The binder covered a surface of bacterial translation initiation factor IF-1 made up of strands, neighbouring loops and a short helical stretch, where charged side chains lay among aromatic and small polar ones. The binder was a nanobody that approached this surface mainly through CDR3. All structures and outcomes here were computed, with each verdict resting on a predicted interface and none on an experiment.

Target sequence: MTEHELRTAKVVKNLPNQLFELELGGGKRVKAHLADEMKLKFTRLLPGEEVKVEISPYDPGRGRIISRL

Starting nanobody: QVQLVESVGGLVQPGDSLRLSCAASGPTSSISATAWFRQVPGKEREFVSHINRRGSTYYADSVEGRFTISRDSAKRTVYLQMNTLAPEDTAAYYCAAIVNLPFLRIEASEVDSWGQGTLVTVSS

A model of the two together, with the target as the first chain:
């Protein structure tokens, strides 16, 4: 029952391979892809937008963006 | 490049058991996890279970306690034992290989290789 860490982050920029660079509280940067539900909605994210991101338990520099705030 | 071949599924009655297998070939050393997904027509592929290289397993809530994923590394084969089947389990079942396992519940877009799928029908 290990919960994945959910964080609020700000979009910094798009990266290659459908990734986004995000900034967490405290200035930490992570790379994240859109969760499938967001891809199905054809979500476009712009720099400065806030998102909810699930942080990987295996790689703390990776996340999965689950929603726009 | 990795190839996955599922066993033949079947038509069963509610409460029955069925075991699926997924044989992997090609550069299988790159696989960090093997998963099962399922798809009901008109819906997206739904995560069922995975087993990672160390043998740790994870299950979707809807199948936990009824389904068991396991691996025979010598045969490069992963199994899904499906017990207490119900009509809601009717679906095409797909084997999936993941090179870099990022999360416990895997989403379809995170899969690197798919099998061709096999139909499991549980009569209503």
């Amino acid at each position: 029952m290990t919960e994945h860490e959910l964080r609020t982050a700000k979009v910094v920029k798009n990266l290659p391979n459908q990734l986004f660079e995000l900034e967490l509280g405290g200035g930490k940067r992570v790379k994240a892809h859109l969760a499938d539900e967001m891809k199905l909605k054809f979500t476009r994210l712009l720099p400065g937008e806030e998102v909810k991101v699930e942080i990987s338990p295996y790689d703390p520099g990776r996340g999965r963006i689950i929603s726009r705030l | 490049q990795v190839q996955l071949v599922e066993s033949v599924g079947g038509l069963v009655q509610p409460g029955d058991s069925l075991r699926l297998s997924c044989a992997a070939s090609g550069p299988t050393s790159s696989i960090s996890a093997t998963a099962w997904f399922r798809q009901v027509p008109g819906k997206e592929r739904e995560f069922v279970s995975h087993i990672n290289r160390r043998g740790s397993t994870y299950y979707a809530d809807s199948v936990e306690g009824r389904f068991t994923i396991s691996r025979d590394s010598a045969k490069r084969t992963v199994y899904l034992q499906m017990n207490t089947l119900a009509p809601e389990d009717t679906a095409a079942y797909y084997c999936a290989a993941i090179v870099n396992l990022p999360f416990l519940r895997i989403e379809a877009s995170e899969v690197d290789s798919w099998g061709q799928g096999t139909l499991v029908t549980v009569s209503s």

Residues were numbered sequentially along each chain, not by an antibody scheme. Each mutant was made from the running best and compared with it, beginning with the starting nanobody. All mutations were in the binder, in CDR3 unless noted.

## Mutant 1

L101->D with F103->Y was predicted to bind far worse. L101 had rested against target Y58, and F103 against target E54, S56, G63 and R64. The mutant could not be placed reliably, so its contacts were unknown. A charge replacing leucine, or a hydroxyl added to an enclosed ring, may have been hard to accommodate.

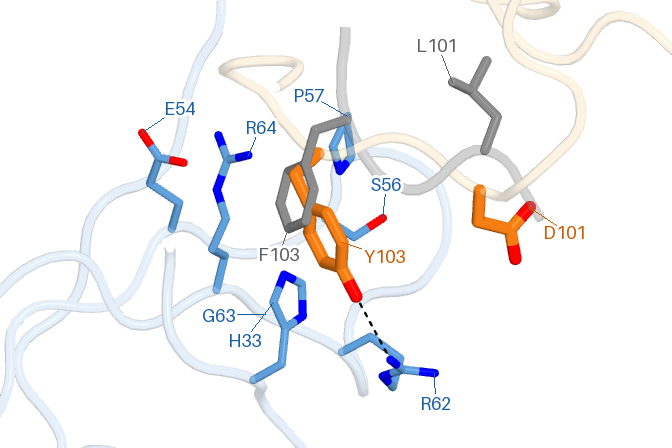
F103->Y and L101->D near target E54, S56, R62 and R64, with old side chains in gray, new ones in orange and target residues in blue. Here and below, any dashes link polar atoms that lie close in one sampled model; the discussion ignores those that don't recur across predictions.

## Mutant 2

The combination L101->F, F103->L and L104->Y ranked far worse, and its binding mode was uncertain. Leucines that had touched target Y58 and H4 became bulkier aromatics, while position 103 lost its ring. All three stayed largely hydrophobic, suggesting that shape mattered as well as nonpolar character.

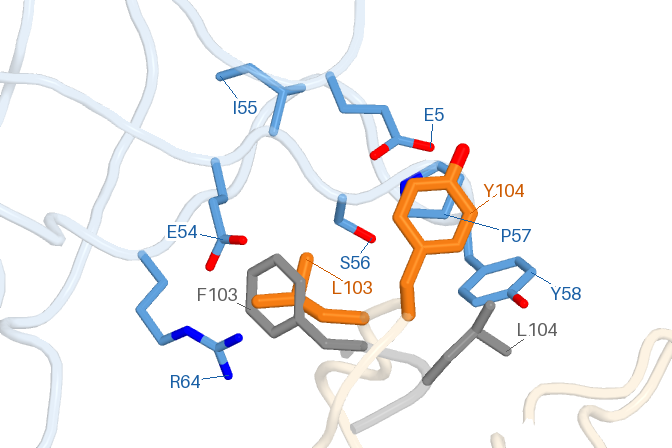
F103->L and L104->Y with target E54, S56, P57, Y58 and R64.

## Mutant 3

With R105->D and E110->H, predicted affinity fell sharply and no dependable complex emerged. Binder R105 had hydrogen-bonded to target R64 through its backbone, which aspartate could in principle also do. Binder E110 had formed a salt bridge with R64 and a hydrogen bond with target H33. Histidine could not supply that negative charge, a plausible cause of the decline.

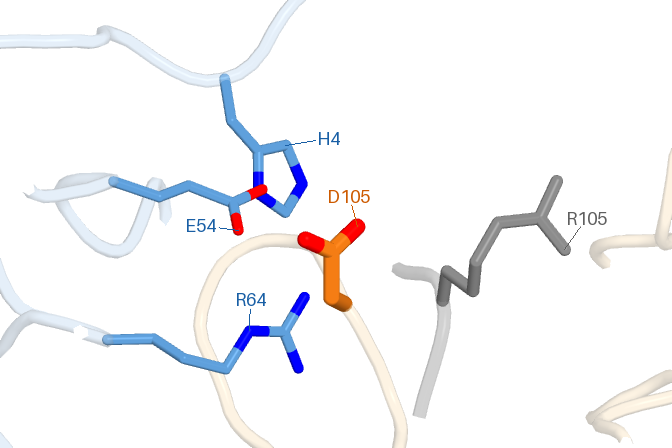
R105->D, laid onto the earlier design's pose, with target H4, E54 and R64.

## Mutant 4

Predicted binding was much weaker after L104->Q and S109->D, and the model did not settle on a placement. Binder S109 had hydrogen-bonded to target D36 and K39. An aspartate there might pair with the lysine but would face the like charge of D36. Glutamine also made the contact site for target H4 more polar.

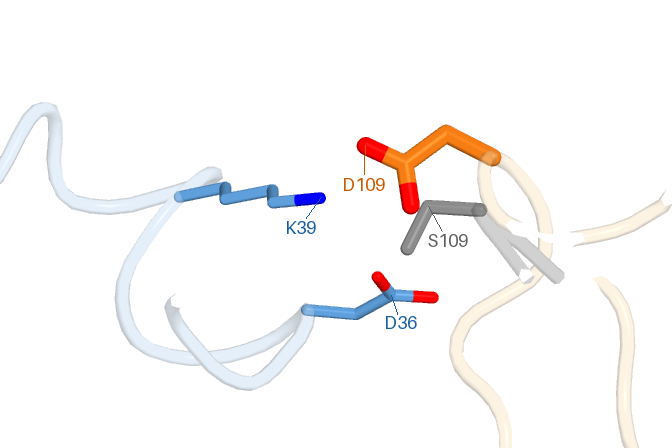
S109->D, laid onto the earlier design's pose, with target D36 and K39.

## Mutant 5

F103->P, R105->F and E107->R together ranked far worse, leaving the docking in doubt. Binder E107 had lain against target A35, D36 and R64, hydrogen-bonding to the D36 backbone and forming a salt bridge with R64. Arginine would remove its like-charge approach to D36 but create another with R64. Proline meanwhile removed the broad ring at 103, and phenylalanine put a ring where R105 had made a backbone bond.

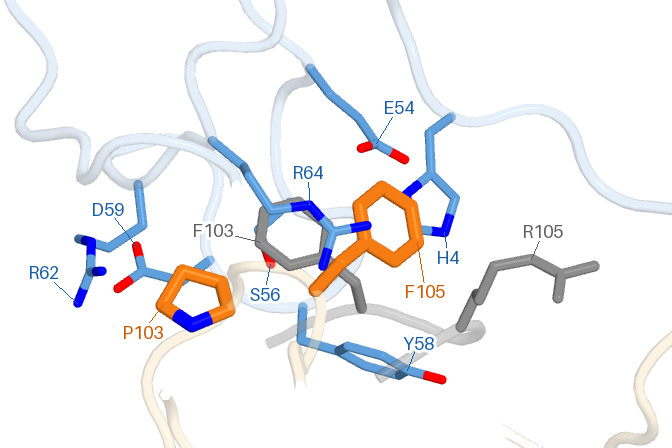
F103->P and R105->F, laid onto the earlier design's pose, with target H4, E54, S56 and R64.

## Mutant 6

A mutant carrying L101->F, F103->V and L104->E was predicted to bind far worse. No trustworthy structure resulted, and the starting nanobody remained the running best. Valine was probably too short to span target E54, S56, G63 and R64 as F103 had, and glutamate at 104 brought charge toward the target's acidic N-terminal region.

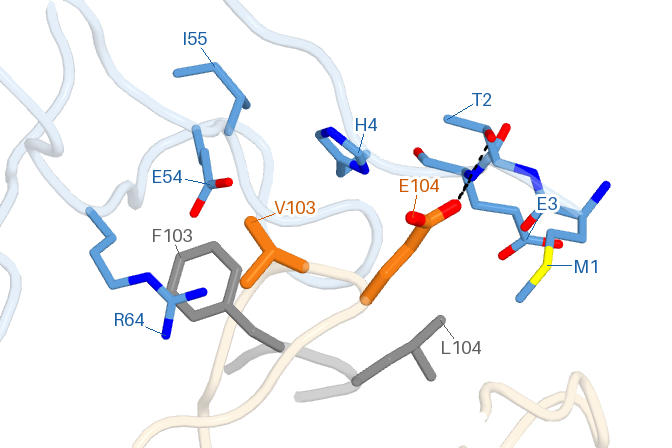
F103->V and L104->E with target E3, H4, E54 and R64.

## Mutant 7

L101->T with A108->E ranked better and became the running best. Whereas L101 had touched target Y58, the smaller T101 lay against target R62. Target Y58 now accepted contact from binder P102 and hydrogen-bonded to binder H50 in CDR2, and binder F103 reached R62. E108 kept alanine's backbone hydrogen bond to target D36. The gain may have come from this resettling around Y58 and R62, although neither mutation was tested alone.

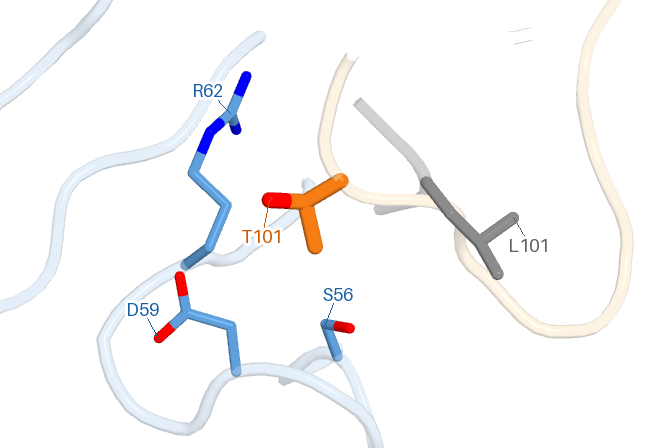
L101->T, with the old binder laid onto the new pose, near target S56, D59 and R62.

## Mutant 8

Predicted affinity fell steeply with P102->S and E107->N, and the interface could not be modelled with confidence. Binder P102 had made a backbone hydrogen bond to target S56 and leaned on target Y58, to which serine offered little nonpolar surface. The shorter asparagine might not reach the target D36 backbone as E107 had. Removing the like charge near D36 did not rescue the pair.

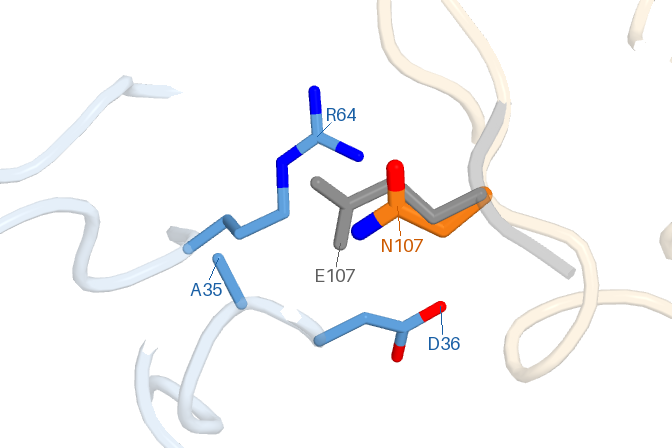
E107->N with target A35, D36 and R64.

## Mutant 9

F103->L, E107->S and S109->M gave much weaker predicted binding and no reliable geometry. Binder F103 had by then extended its contacts to target H33 and R62, an area leucine would probably cover less well. Serine shortened the reach of position 107 toward target A35, D36 and R64, and methionine lacked the hydroxyl that suited S109 to target D36 and K39.

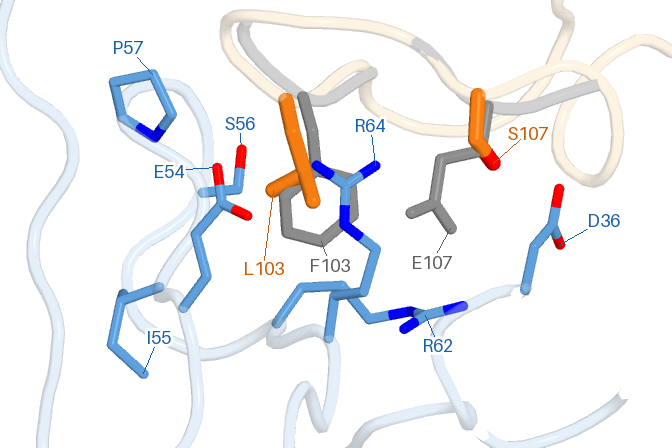
F103->L and E107->S, laid onto the earlier design's pose, with target D36, E54, S56, R62 and R64.

## Mutant 10

N52->T in CDR2, together with L104->P, was predicted to bind better, and both were carried forward. N52 had only grazed target Y58, whereas T52 sat against it, perhaps helped by its methyl group. L104 had touched target E3, H4, P57 and Y58, and P104 retained just H4 and P57. Since that footprint shrank, any benefit from proline may have come from stiffening the loop.

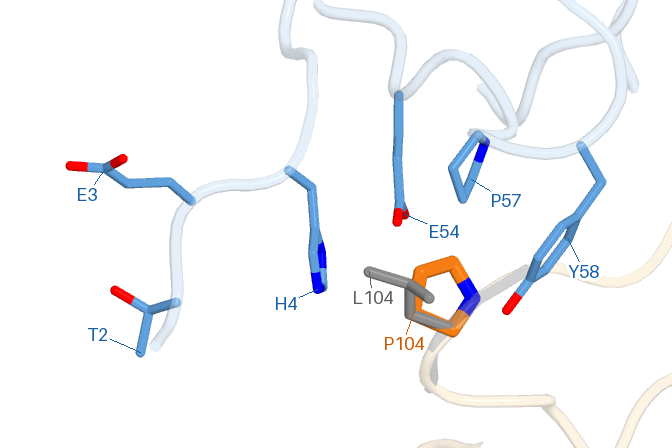
L104->P with target E3, H4, P57 and Y58.

## Mutant 11

Combining Y58->K in CDR2 with E107->R and S109->P ranked far worse, with no credible placement. The binder's Y58, distinct from the target residue of the same name, had only brushed target H4. The other mutations seemed likelier causes: arginine again brought positive charge toward target R64, and proline removed both the hydroxyl and the backbone NH of S109, which had bonded to target D36 and K39.

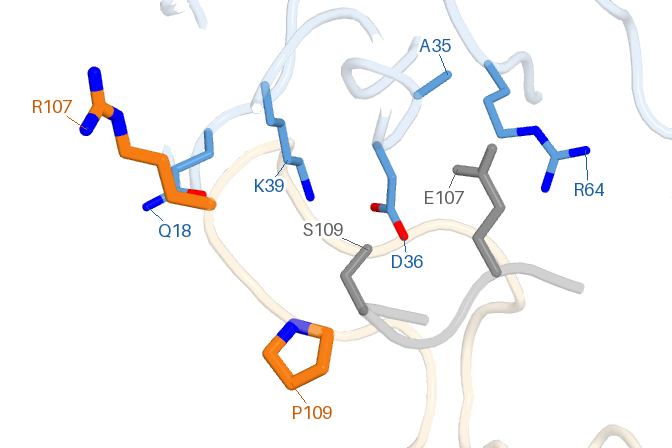
E107->R and S109->P, laid onto the earlier design's pose, with target A35, D36, K39 and R64.

## Mutant 12

With Y58->N in CDR2 and P102->Y, predicted binding was far weaker and the complex was poorly defined. Tyrosine at 102 may have been too large for the space beside target S56 and Y58 that proline had filled. Binder Y58 had made only marginal contact with target H4, but a cost from losing its ring could not be excluded.

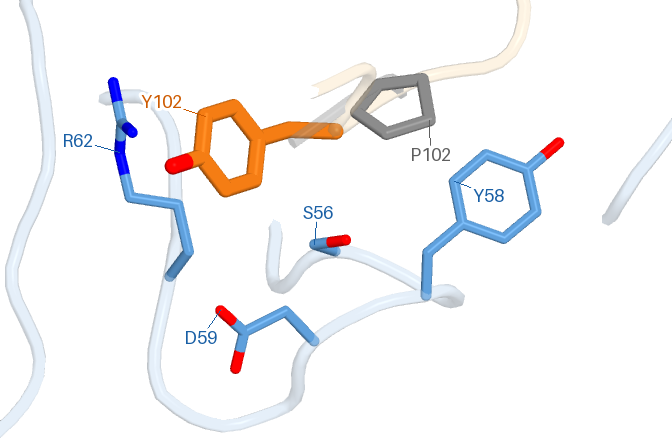
P102->Y with target S56, Y58, D59 and R62.

## Mutant 13

P104->S, E108->Q and E110->G produced a large fall in predicted affinity and an unresolved binding mode. Glycine removed the side chain that had hydrogen-bonded to target H33 and paired with target R64, probably a serious loss. Serine gave up the rigid ring that had met target H4 and P57, while E108 had made little contact with target D36 to begin with.

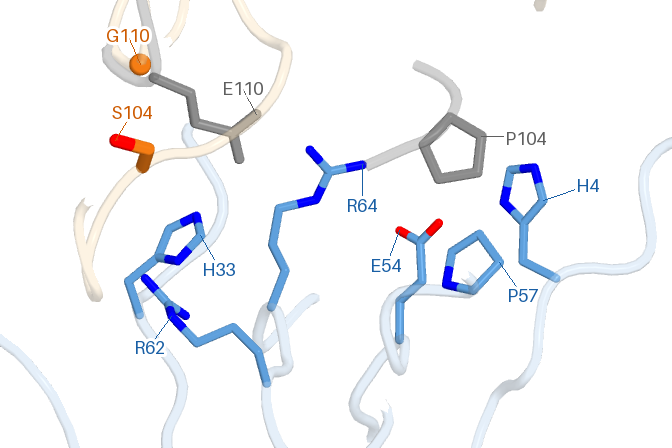
P104->S and E110->G, laid onto the earlier design's pose, with target H4, H33, P57 and R64.

## Mutant 14

S32->I in CDR1, with P102->L and R105->H, ranked better and replaced the running best. Neither residue at 32 touched the target consistently. L102 preserved the backbone bond to target S56 and the contact with target Y58, and H105 preserved the backbone bond to target R64. Nearby, binder T101 gained a hydrogen bond to target R62 and binder P104 reached target Y58. Any benefit appeared indirect, since the mutated positions' own contacts did not explain it.

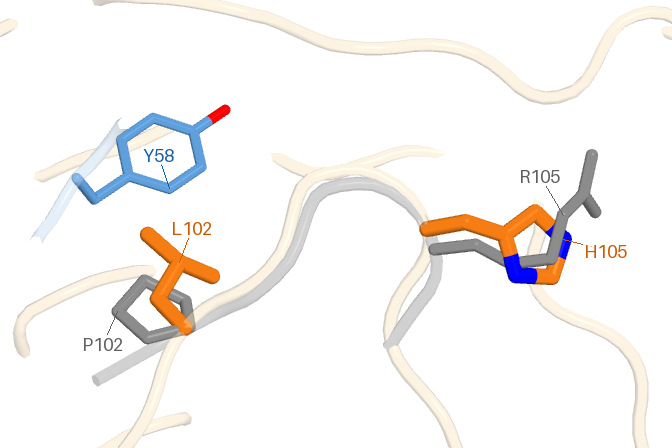
P102->L and R105->H with target Y58.

## Mutant 15

Predicted affinity rose with V99->L, T101->V and E108->L, and all three were kept. Position 99 made no persistent target contact before or after. V101 gave up threonine's hydrogen bond to target R62 but still lay against it and also reached target H33, while binder F103 lost contact with R62. L108 made a backbone hydrogen bond to target D36, which E108 had scarcely touched. Added nonpolar contact and less negative charge near D36 may both have helped.

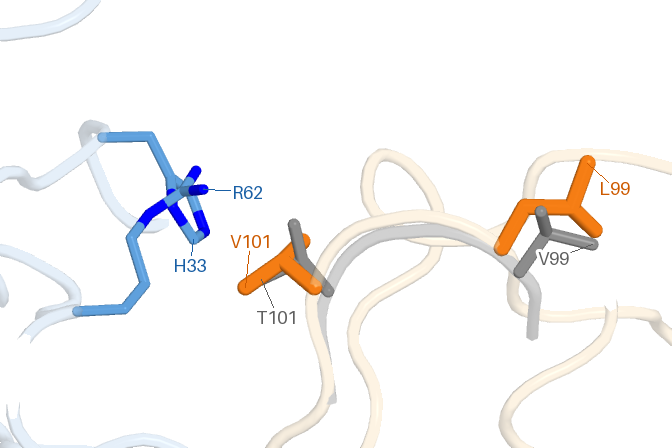
T101->V and V99->L with target H33 and R62.

## Mutant 16

Y58->I in CDR2, with P104->S and S109->Q, was predicted to bind far worse and was not kept. I58 lost the tyrosine's contact with target T2. S104 left target P57 and Y58 to touch H4 and hydrogen-bond to E54. Q109 still bonded to target D36 and K39 and reached H33 and the L34 backbone, but lost serine's backbone bond to D36.

Elsewhere, binder E107 regained its salt bridge with target R64 and binder F103 touched target I55. However, binder H50 lost its hold on target Y58, and binder V101 left target H33. The new polar contacts apparently did not offset this loosening.

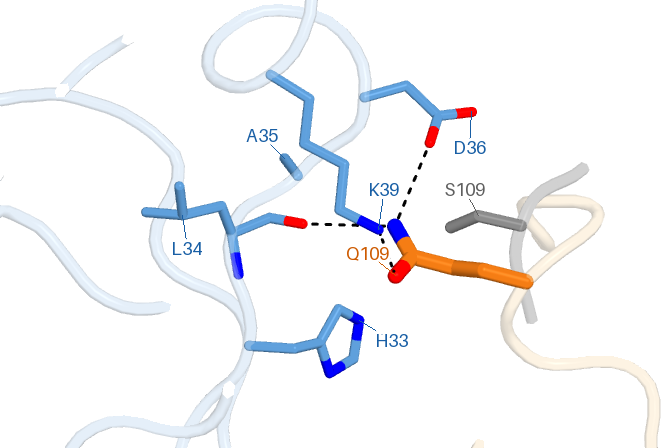
S109->Q with target H33, L34, A35, D36 and K39.

## The resulting design

Mutant 15 was the overall best, ranking far better than the starting nanobody with a confidently modelled interface. Its net mutations were S32->I, N52->T, V99->L, L101->V, P102->L, L104->P, R105->H and A108->L.

Final nanobody: QVQLVESVGGLVQPGDSLRLSCAASGPTSSIIATAWFRQVPGKEREFVSHITRRGSTYYADSVEGRFTISRDSAKRTVYLQMNTLAPEDTAAYYCAAILNVLFPHIELSEVDSWGQGTLVTVSS

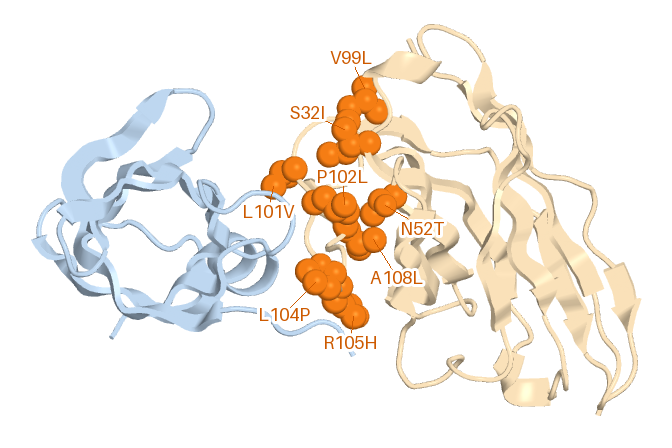
The final complex, with the target in pale blue, the binder in pale orange and side chains differing from the start as orange spheres.

## What the target favored

The predictions favored keeping binder F103 as a plain aromatic ring across target H33, E54, S56, G63 and R64. They also favored glutamate at 107 against target A35, D36 and R64, a small hydroxyl at 109 for target D36 and K39, and glutamate at 110 for target H33 and R64. Every mutant altering one of these positions ranked far worse, although each also carried other mutations.

Around that core, the better designs enclosed target Y58 with binder H50, T52, L102 and P104, and placed a small branched residue at 101 against target R62. Binder positions 105 and 108 bonded through their backbones and tolerated some side-chain variation.

The predictions argued against large aromatics at binder 101 or 102, polar residues at 104, positive charge facing target R64, acid at 109 beside target D36, and replacing binder Y58. These cautions were likewise inferred from combined mutations.